# Mutating a nanobody against a bacterial PilZ domain

The target was a bacterial PilZ domain-containing protein, possibly represented here by a single domain. The site was mostly β-strand surface, together with neighbouring loops and a short stretch of helix. The binder was a 125-residue nanobody, numbered sequentially along its chain rather than by an antibody scheme.

Target sequence: MFRRVPAELPVELEVGGATLQTTTANISCGGMFLQMDPAQLERQEKLDVLIHLPNRRVPVKLSAEILRNESQQRPGVALQFQGLYNDNILAIEKFVKGKLN

Starting nanobody: QVQLVESGGGLVQTGGSLRLSCAASGRTSSIYATGWFRQAPGKEREFVSSISSNGNNTFYANSVKGRFTISRDNAKNTVYLQMNSLKAEDTAVYYCAALLNKGLNAIKPENYDYWGQGTQVTVSS

The predicted pose of the binder on its target:
Amino acid sequence: MFRRVPAELPVELEVGGATLQTTTANISCGGMFLQMDPAQLERQEKLDVLIHLPNRRVPVKLSAEILRNESQQRPGVALQFQGLYNDNILAIEKFVKGKLN
Amino acid sequence: QVQLVESGGGLVQTGGSLRLSCAASGRTSSIYATGWFRQAPGKEREFVSSISSNGNNTFYANSVKGRFTISRDNAKNTVYLQMNSLKAEDTAVYYCAALLNKGLNAIKPENYDYWGQGTQVTVSS
Repeated sequence: MFRRVPAELPVELEVGGATLQTTTANISCGGMFLQMDPAQLERQEKLDVLIHLPNRRVPVKLSAEILRNESQQRPGVALQFQGLYNDNILAIEKFVKGKLN
Repeated sequence: QVQLVESGGGLVQTGGSLRLSCAASGRTSSIYATGWFRQAPGKEREFVSSISSNGNNTFYANSVKGRFTISRDNAKNTVYLQMNSLKAEDTAVYYCAALLNKGLNAIKPENYDYWGQGTQVTVSS
């Protein structure tokens, strides 16, 4: 049961042979919301992301699925993290718990 | 209705640095993103870097990531491309371009509406 926290974290992702650098508006242990135009991703459904957490020198690398929700009210891209619980998800969990406490 | 003027090109040694500028005038509030493209003789125009007008989204071609930095100065309506650790393969005419339609991908040159005349960058060994 992971709540989203407001946070503007640097994120990098690959698009068409280029690297996009953007920021989150919020993040949880299960996903994040990026401040970017979804048209930049065209028809991609999945991608790898690098998330720069303030308490780590090495960014967290995760695979994510792009969530396309017609009821979305704000501009941006919602991502759902994929794969098994691991050290990368744990790093995000520690960050999120620190914000909630 | 948007005019773009590049400056800052020139001759530089391998490993050197240059800073390109793209000054925009006219209806600059309509610009969604500003991009840099380059074209070497006998090659097709290729994407280098772009920045959204709000500054929140930057793209880098993988060949320049870590060496080039795009930035903007809102007060001057100017976008900069800081080029460090230059290589001979960076030799090209560099073009600044403006993308007005936010629904279009910023890495594709065919999506850009206005173009500058270009500035030559030559990296000598």

All structures and outcomes here are predictions, with no measurement of binding behind them.

In the starting model, nanobody T58 and Y60 paired backbone to backbone with target Q21 and T19, while CDR3 lay against target G16, Q40 and E42. Each variant was made from, and compared with, the best design up to that point, called the parent.

## 1. N105->F

N105, in CDR3, hydrogen-bonded to target E42 and the backbone of target Q40. With phenylalanine there, the modelled interface improved, and this variant became the parent.

The ring gave up both bonds and packed against target V15, Q40 and E42. Nanobody I107 also reached target A18, while nanobody F59 lost touch with target V15. Covering V15 and the aliphatic stems of the two polar residues was probably worth more than hydrogen bonds that water could equally supply.

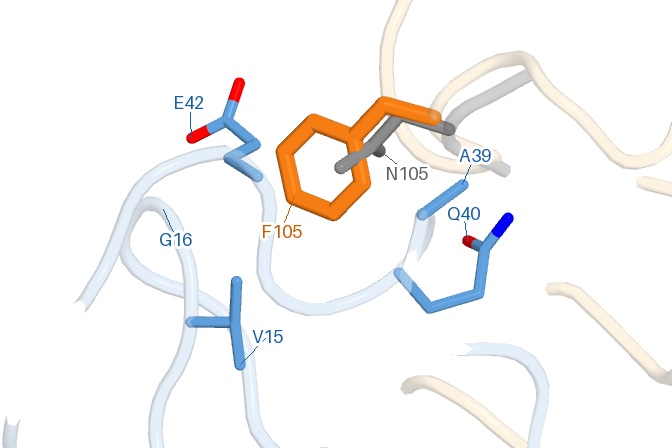
N105->F near target V15, Q40 and E42, with the old side chain gray, the new one orange and target residues blue. In every panel, a dashed line is a polar contact in that particular model; only those that persist from model to model count as bonds in the text.

## 2. N57->V + F105->V

N57, in CDR2, hydrogen-bonded to target T22 and the backbone of target Q35, and rested on target M36. F105 covered target V15, Q40 and E42. The two valines improved the modelled interface and were both carried forward.

V57 packed on target L20 and M36, a natural setting for a small hydrophobic group, while V105 kept only target E42. Nanobody N56 gained a backbone hydrogen bond to target T22, and F59 recovered target V15, though I107 left target A18. Better nonpolar packing around CDR2 is a plausible cause, but neither mutation was tested alone.

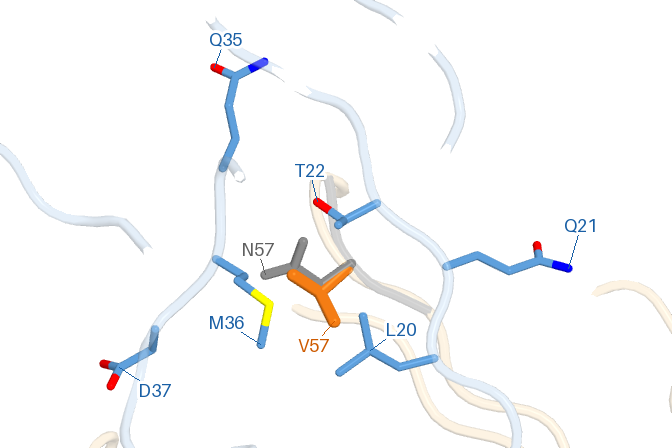
N57->V among target L20, T22, Q35 and M36.

## 3. L104->R

L104, in CDR3, bonded to target Q40 through its backbone. Arginine left the modelled interface essentially unchanged, so the parent stayed.

The bond survived, and nanobody G103 added a backbone bond to target D37. The side chain made no contact, which likely explains why such different residues were interchangeable.

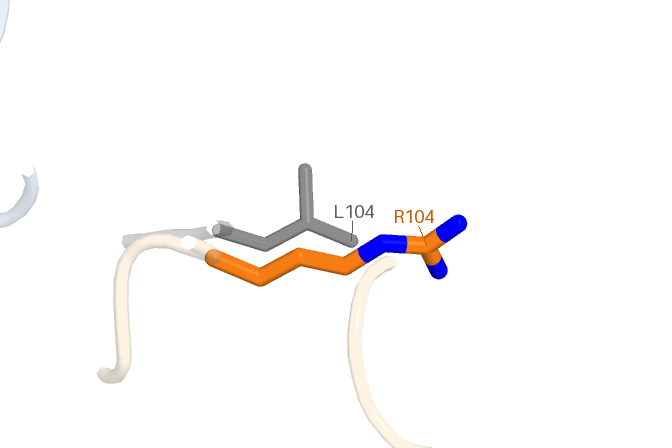
L104->R, with no target residue close enough to be drawn.

## 4. N56->H + I107->R

N56, in CDR2, made its backbone bond to target T22, and I107, in CDR3, lay on target G16. The modelled interface deteriorated, and the pair was dropped.

H56 kept the bond, R107 stayed on G16 and added a salt bridge to target E42, and nanobody N62 gained a backbone bond with target G17. These contacts do not explain the decline, which could have come from either mutation.

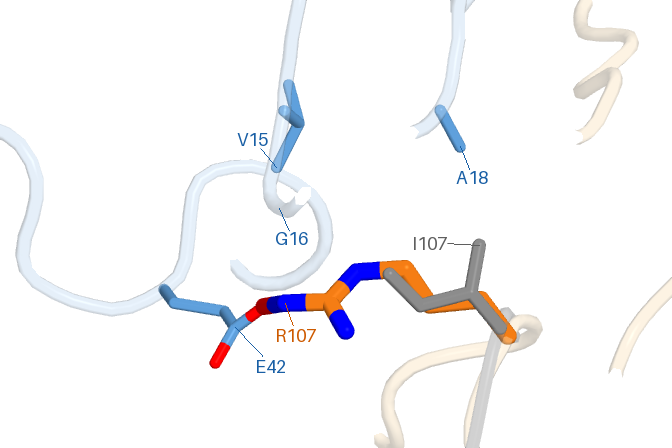
I107->R beside target V15, G16, A18 and E42.

## 5. V57->L + I107->Q

V57 sat against target L20 and M36, and I107 against target G16. Here the modelled interface deteriorated sharply, and the parent was retained.

The complex could not be placed reliably, leaving no contacts to interpret. Leucine may have been too long for its niche, or glutamine too polar for the surface around G16.

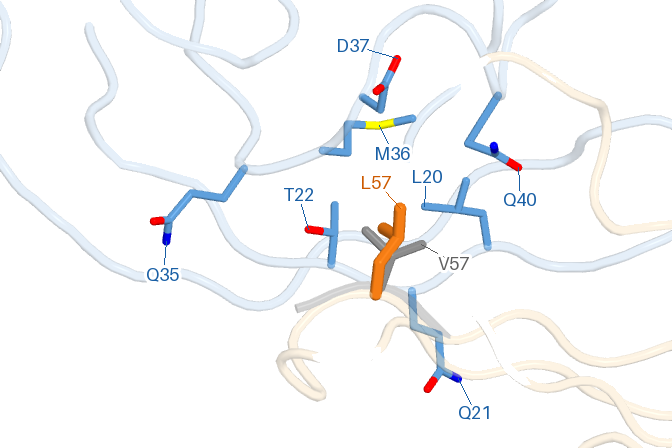
V57->L near target L20 and M36, with the variant laid onto the parent's pose.

## 6. V57->E + F59->A

These two CDR2 residues shared target L20, with V57 also touching target M36 and F59 touching target V15 and Q40. A large deterioration of the modelled interface ruled the variant out.

E57 kept M36 and hydrogen-bonded to the backbone of target D37, while A59 reached only L20. New contacts from nanobody N62 to target G17 and A18 did not compensate. Removing the ring and putting a carboxylate near acidic D37 could each have been costly.

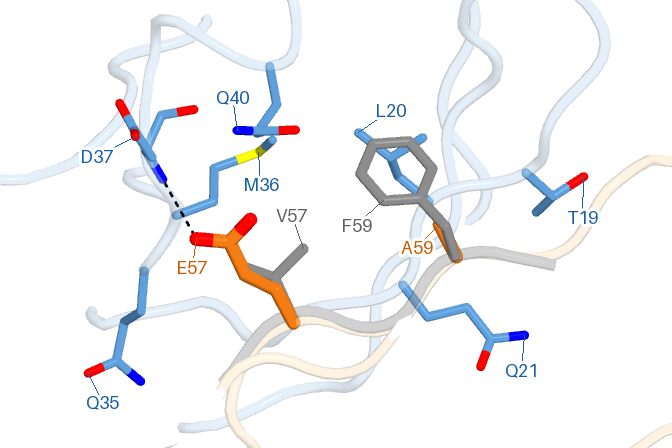
V57->E + F59->A around target L20, M36, D37 and Q40.

## 7. Y32->F

In the parent, Y32 of CDR1 only grazed target D37 and Q40. Removing its hydroxyl made no real difference to the modelled interface, and tyrosine was kept.

F32 brushed the same two residues, suggesting that the hydroxyl contributed little at this edge of the site.

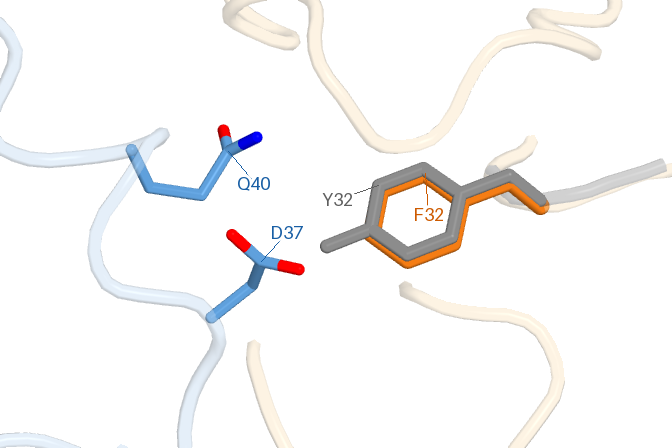
Y32->F beside target D37 and Q40.

## 8. N56->S

N56 held target T22 through its backbone. On shortening the side chain to serine, the modelled interface deteriorated, so asparagine stayed.

S56 made the same bond, so the contacts offer no explanation. Asparagine readily adopts unusual turn geometries and may have helped shape CDR2, which would also fit the decline in the variant carrying H56.

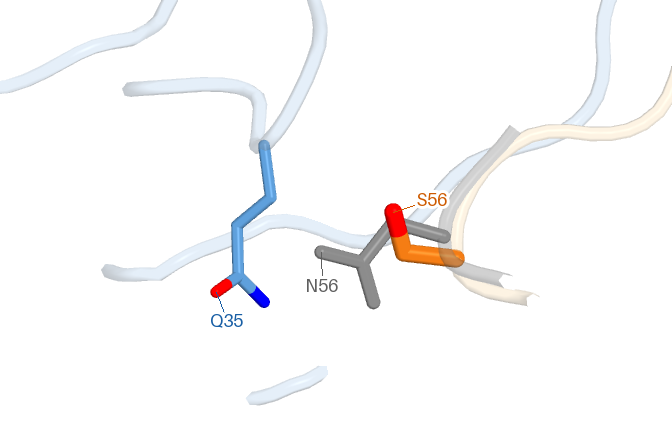
N56->S next to target Q35.

## 9. K102->N

K102, in CDR3, lay at the fringe of target D37, A39 and Q40. The modelled interface was about the same with asparagine, and the parent stood.

N102 remained in marginal contact with D37 and A39. The lysine had formed no salt bridge with D37, so its charge was probably doing little.

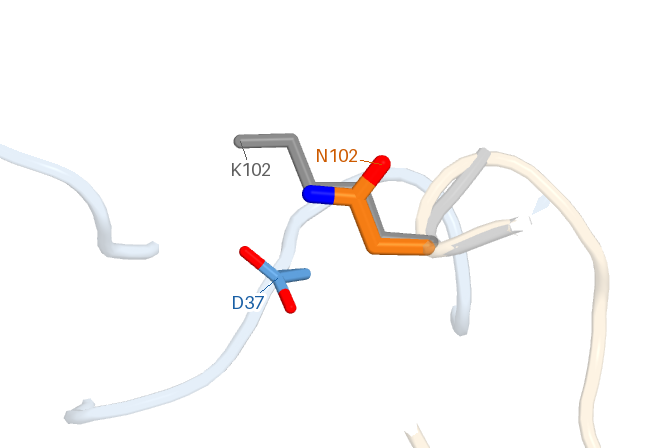
K102->N near target D37.

## 10. T58->G + A106->G

T58, in CDR2, bonded to target Q21 both backbone to backbone and through a further hydrogen bond. A106, in CDR3, made a backbone bond to target Q40. With two glycines the modelled interface deteriorated severely, and neither was kept.

No dependable binding geometry emerged. Glycine can make the same backbone bonds, but its flexibility may have loosened the strand pairing, the CDR3 loop or both.

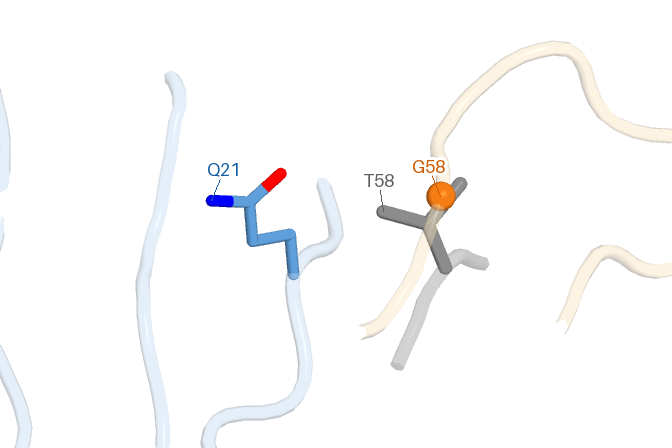
T58->G beside target Q21.

## 11. F59->Y + V105->D

F59 packed on target V15, L20 and Q40, and V105 on target E42. The modelled interface deteriorated greatly, leaving the parent in place.

Y59 kept L20 and hydrogen-bonded to Q40, while D105 scarcely reached Q40. Two other CDR3 links disappeared: A106's backbone bond to target Q40 and K108's salt bridge with target E42. Repulsion between D105 and E42 could have displaced the loop, although the added hydroxyl may share the blame.

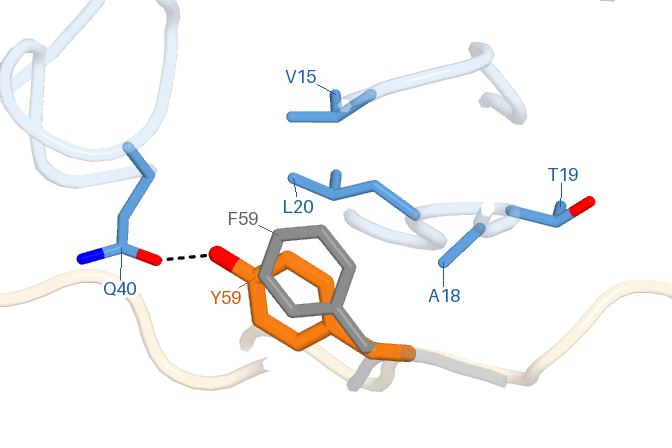
F59->Y among target V15, L20 and Q40.

## 12. F59->R

This time the ring of F59, lying on target V15, L20 and Q40, was replaced on its own. Arginine caused a steep deterioration of the modelled interface and was discarded.

R59 packed on target A18 and L20 and hydrogen-bonded to Q40, including its backbone, while nanobody K108 lost its salt bridge with target E42. The new bonds apparently could not pay for putting a charge into a largely nonpolar patch.

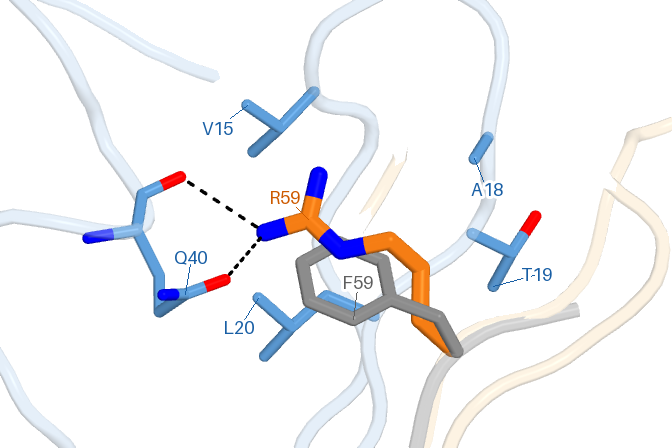
F59->R among target V15, A18, L20 and Q40.

## 13. F59->D

Aspartate took the place of the F59 ring over target V15, L20 and Q40. The modelled interface deteriorated drastically, and phenylalanine remained.

The prediction settled on no trustworthy complex. A short carboxylate would cover little of the patch and be expensive to strip of water. With both charges faring badly, the position seemed to need nonpolar bulk.

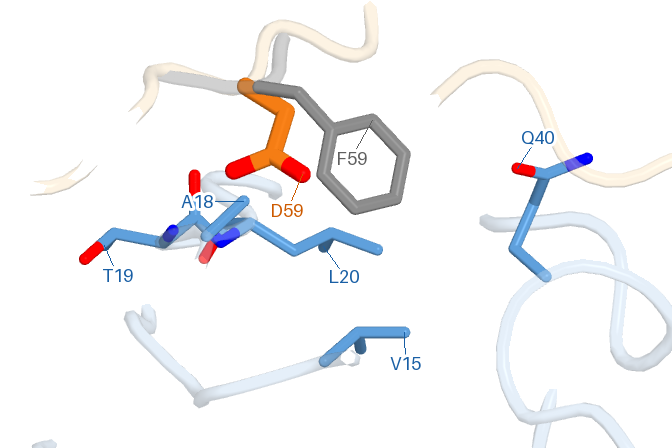
F59->D near target V15, L20 and Q40, with the variant overlaid on the parent's pose.

## 14. T58->Q + F59->D

T58 paired with target Q21, next to F59 on target V15, L20 and Q40. Again the modelled interface deteriorated heavily, and the parent was unchanged.

The nanobody's placement was too uncertain to read. Since D59 alone had done as much, the result showed only that Q58 could not rescue it.

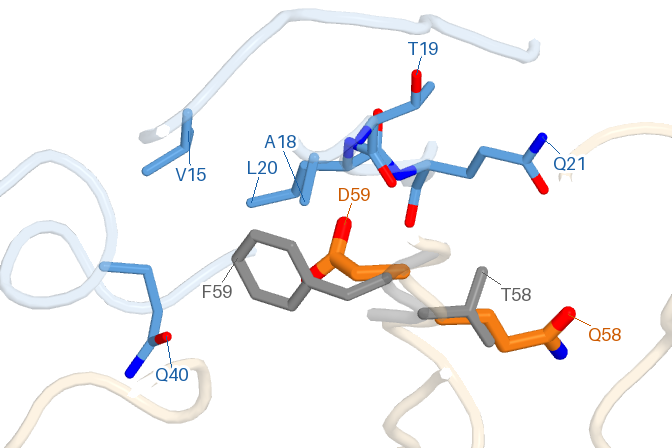
T58->Q + F59->D near target V15, L20, Q21 and Q40, superposed on the parent's pose.

## 15. F59->W + V105->P

F59 rested on target V15, L20 and Q40, and V105 on target E42. With tryptophan and proline, the modelled interface held roughly level, and the parent was not replaced.

W59 packed on L20 and Q40, though not V15, and P105 kept E42. Both positions retained their hydrophobic character, which probably explains the tolerance, although a gain at one could have masked a loss at the other.

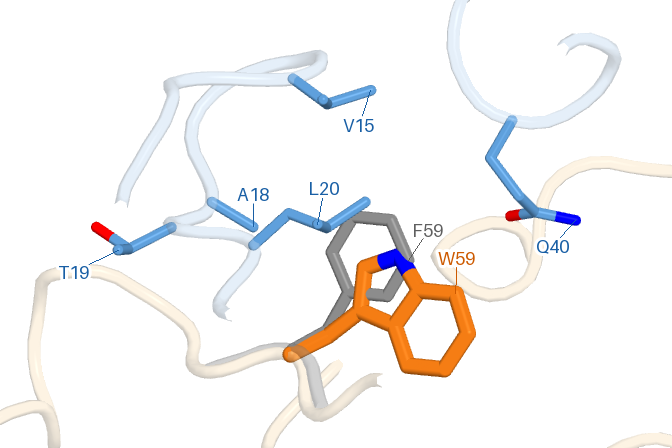
F59->W among target V15, L20 and Q40.

## 16. K108->Y

K108, in CDR3, formed a salt bridge with target E42. Tyrosine improved the modelled interface, making this variant the new parent.

Y108 both hydrogen-bonded to E42 and packed against it. Nanobody N56 gained contact with target Q35, and I107 regained target A18. An exposed salt bridge is often worth little, and the ring probably offered more by adding packing while still satisfying the carboxylate.

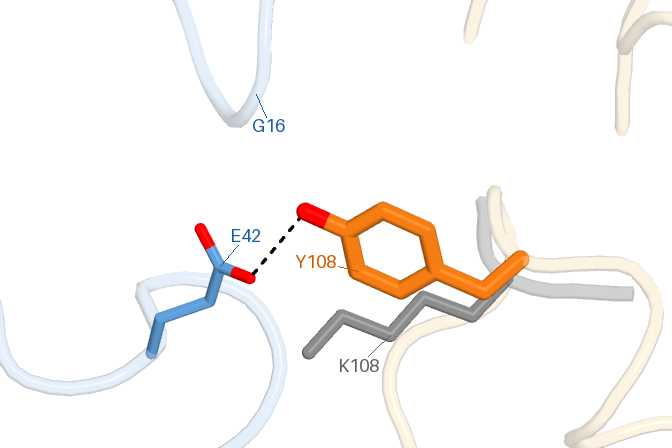
K108->Y beside target G16 and E42.

## The resulting design

The best design overall was variant 16, carrying N57->V + N105->V + K108->Y relative to the start. Its modelled interface was greatly improved over the starting one and was predicted with confidence.

Final nanobody: QVQLVESGGGLVQTGGSLRLSCAASGRTSSIYATGWFRQAPGKEREFVSSISSNGNVTFYANSVKGRFTISRDNAKNTVYLQMNSLKAEDTAVYYCAALLNKGLVAIYPENYDYWGQGTQVTVSS

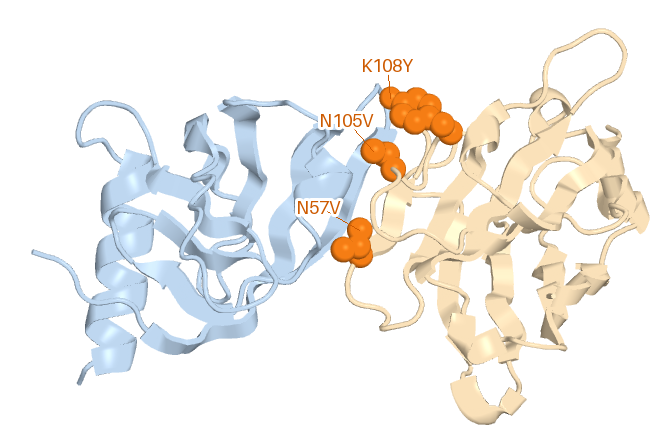
The whole final complex, with the target pale blue, the nanobody pale orange and side chains that differ from the start shown as orange spheres.

## What this target wants

The predictions favored a backbone register supported by hydrophobic packing. Nanobody N56, T58 and Y60 bonded through their backbones to target T22, Q21 and T19, while L104 and A106 did the same with target Q40. Framework F47, N62 and K65, never mutated, added contacts with target A18, with G17 and T19, and with E12, respectively.

Nanobody position 59 was best served by a nonpolar aromatic over target V15, L20 and Q40: phenylalanine, or tryptophan when paired with P105. Valine suited position 57 against target L20 and M36, and asparagine was preferred at 56. In CDR3, the models favored a nonpolar residue at 105, isoleucine at 107 over target V15, G16 and A18, and tyrosine at 108 against target E42. Positions 32, 102 and 104 each tolerated the one substitution tried.

The clearest things to avoid were a charge at 59 and serine at 56. Leucine or glutamate at 57, glycines at 58 and 106, aspartate at 105, and arginine or glutamine at 107 were suspect, but only as members of pairs. Extra hydrogen bonds or salt bridges were not in themselves enough to improve the predicted binding.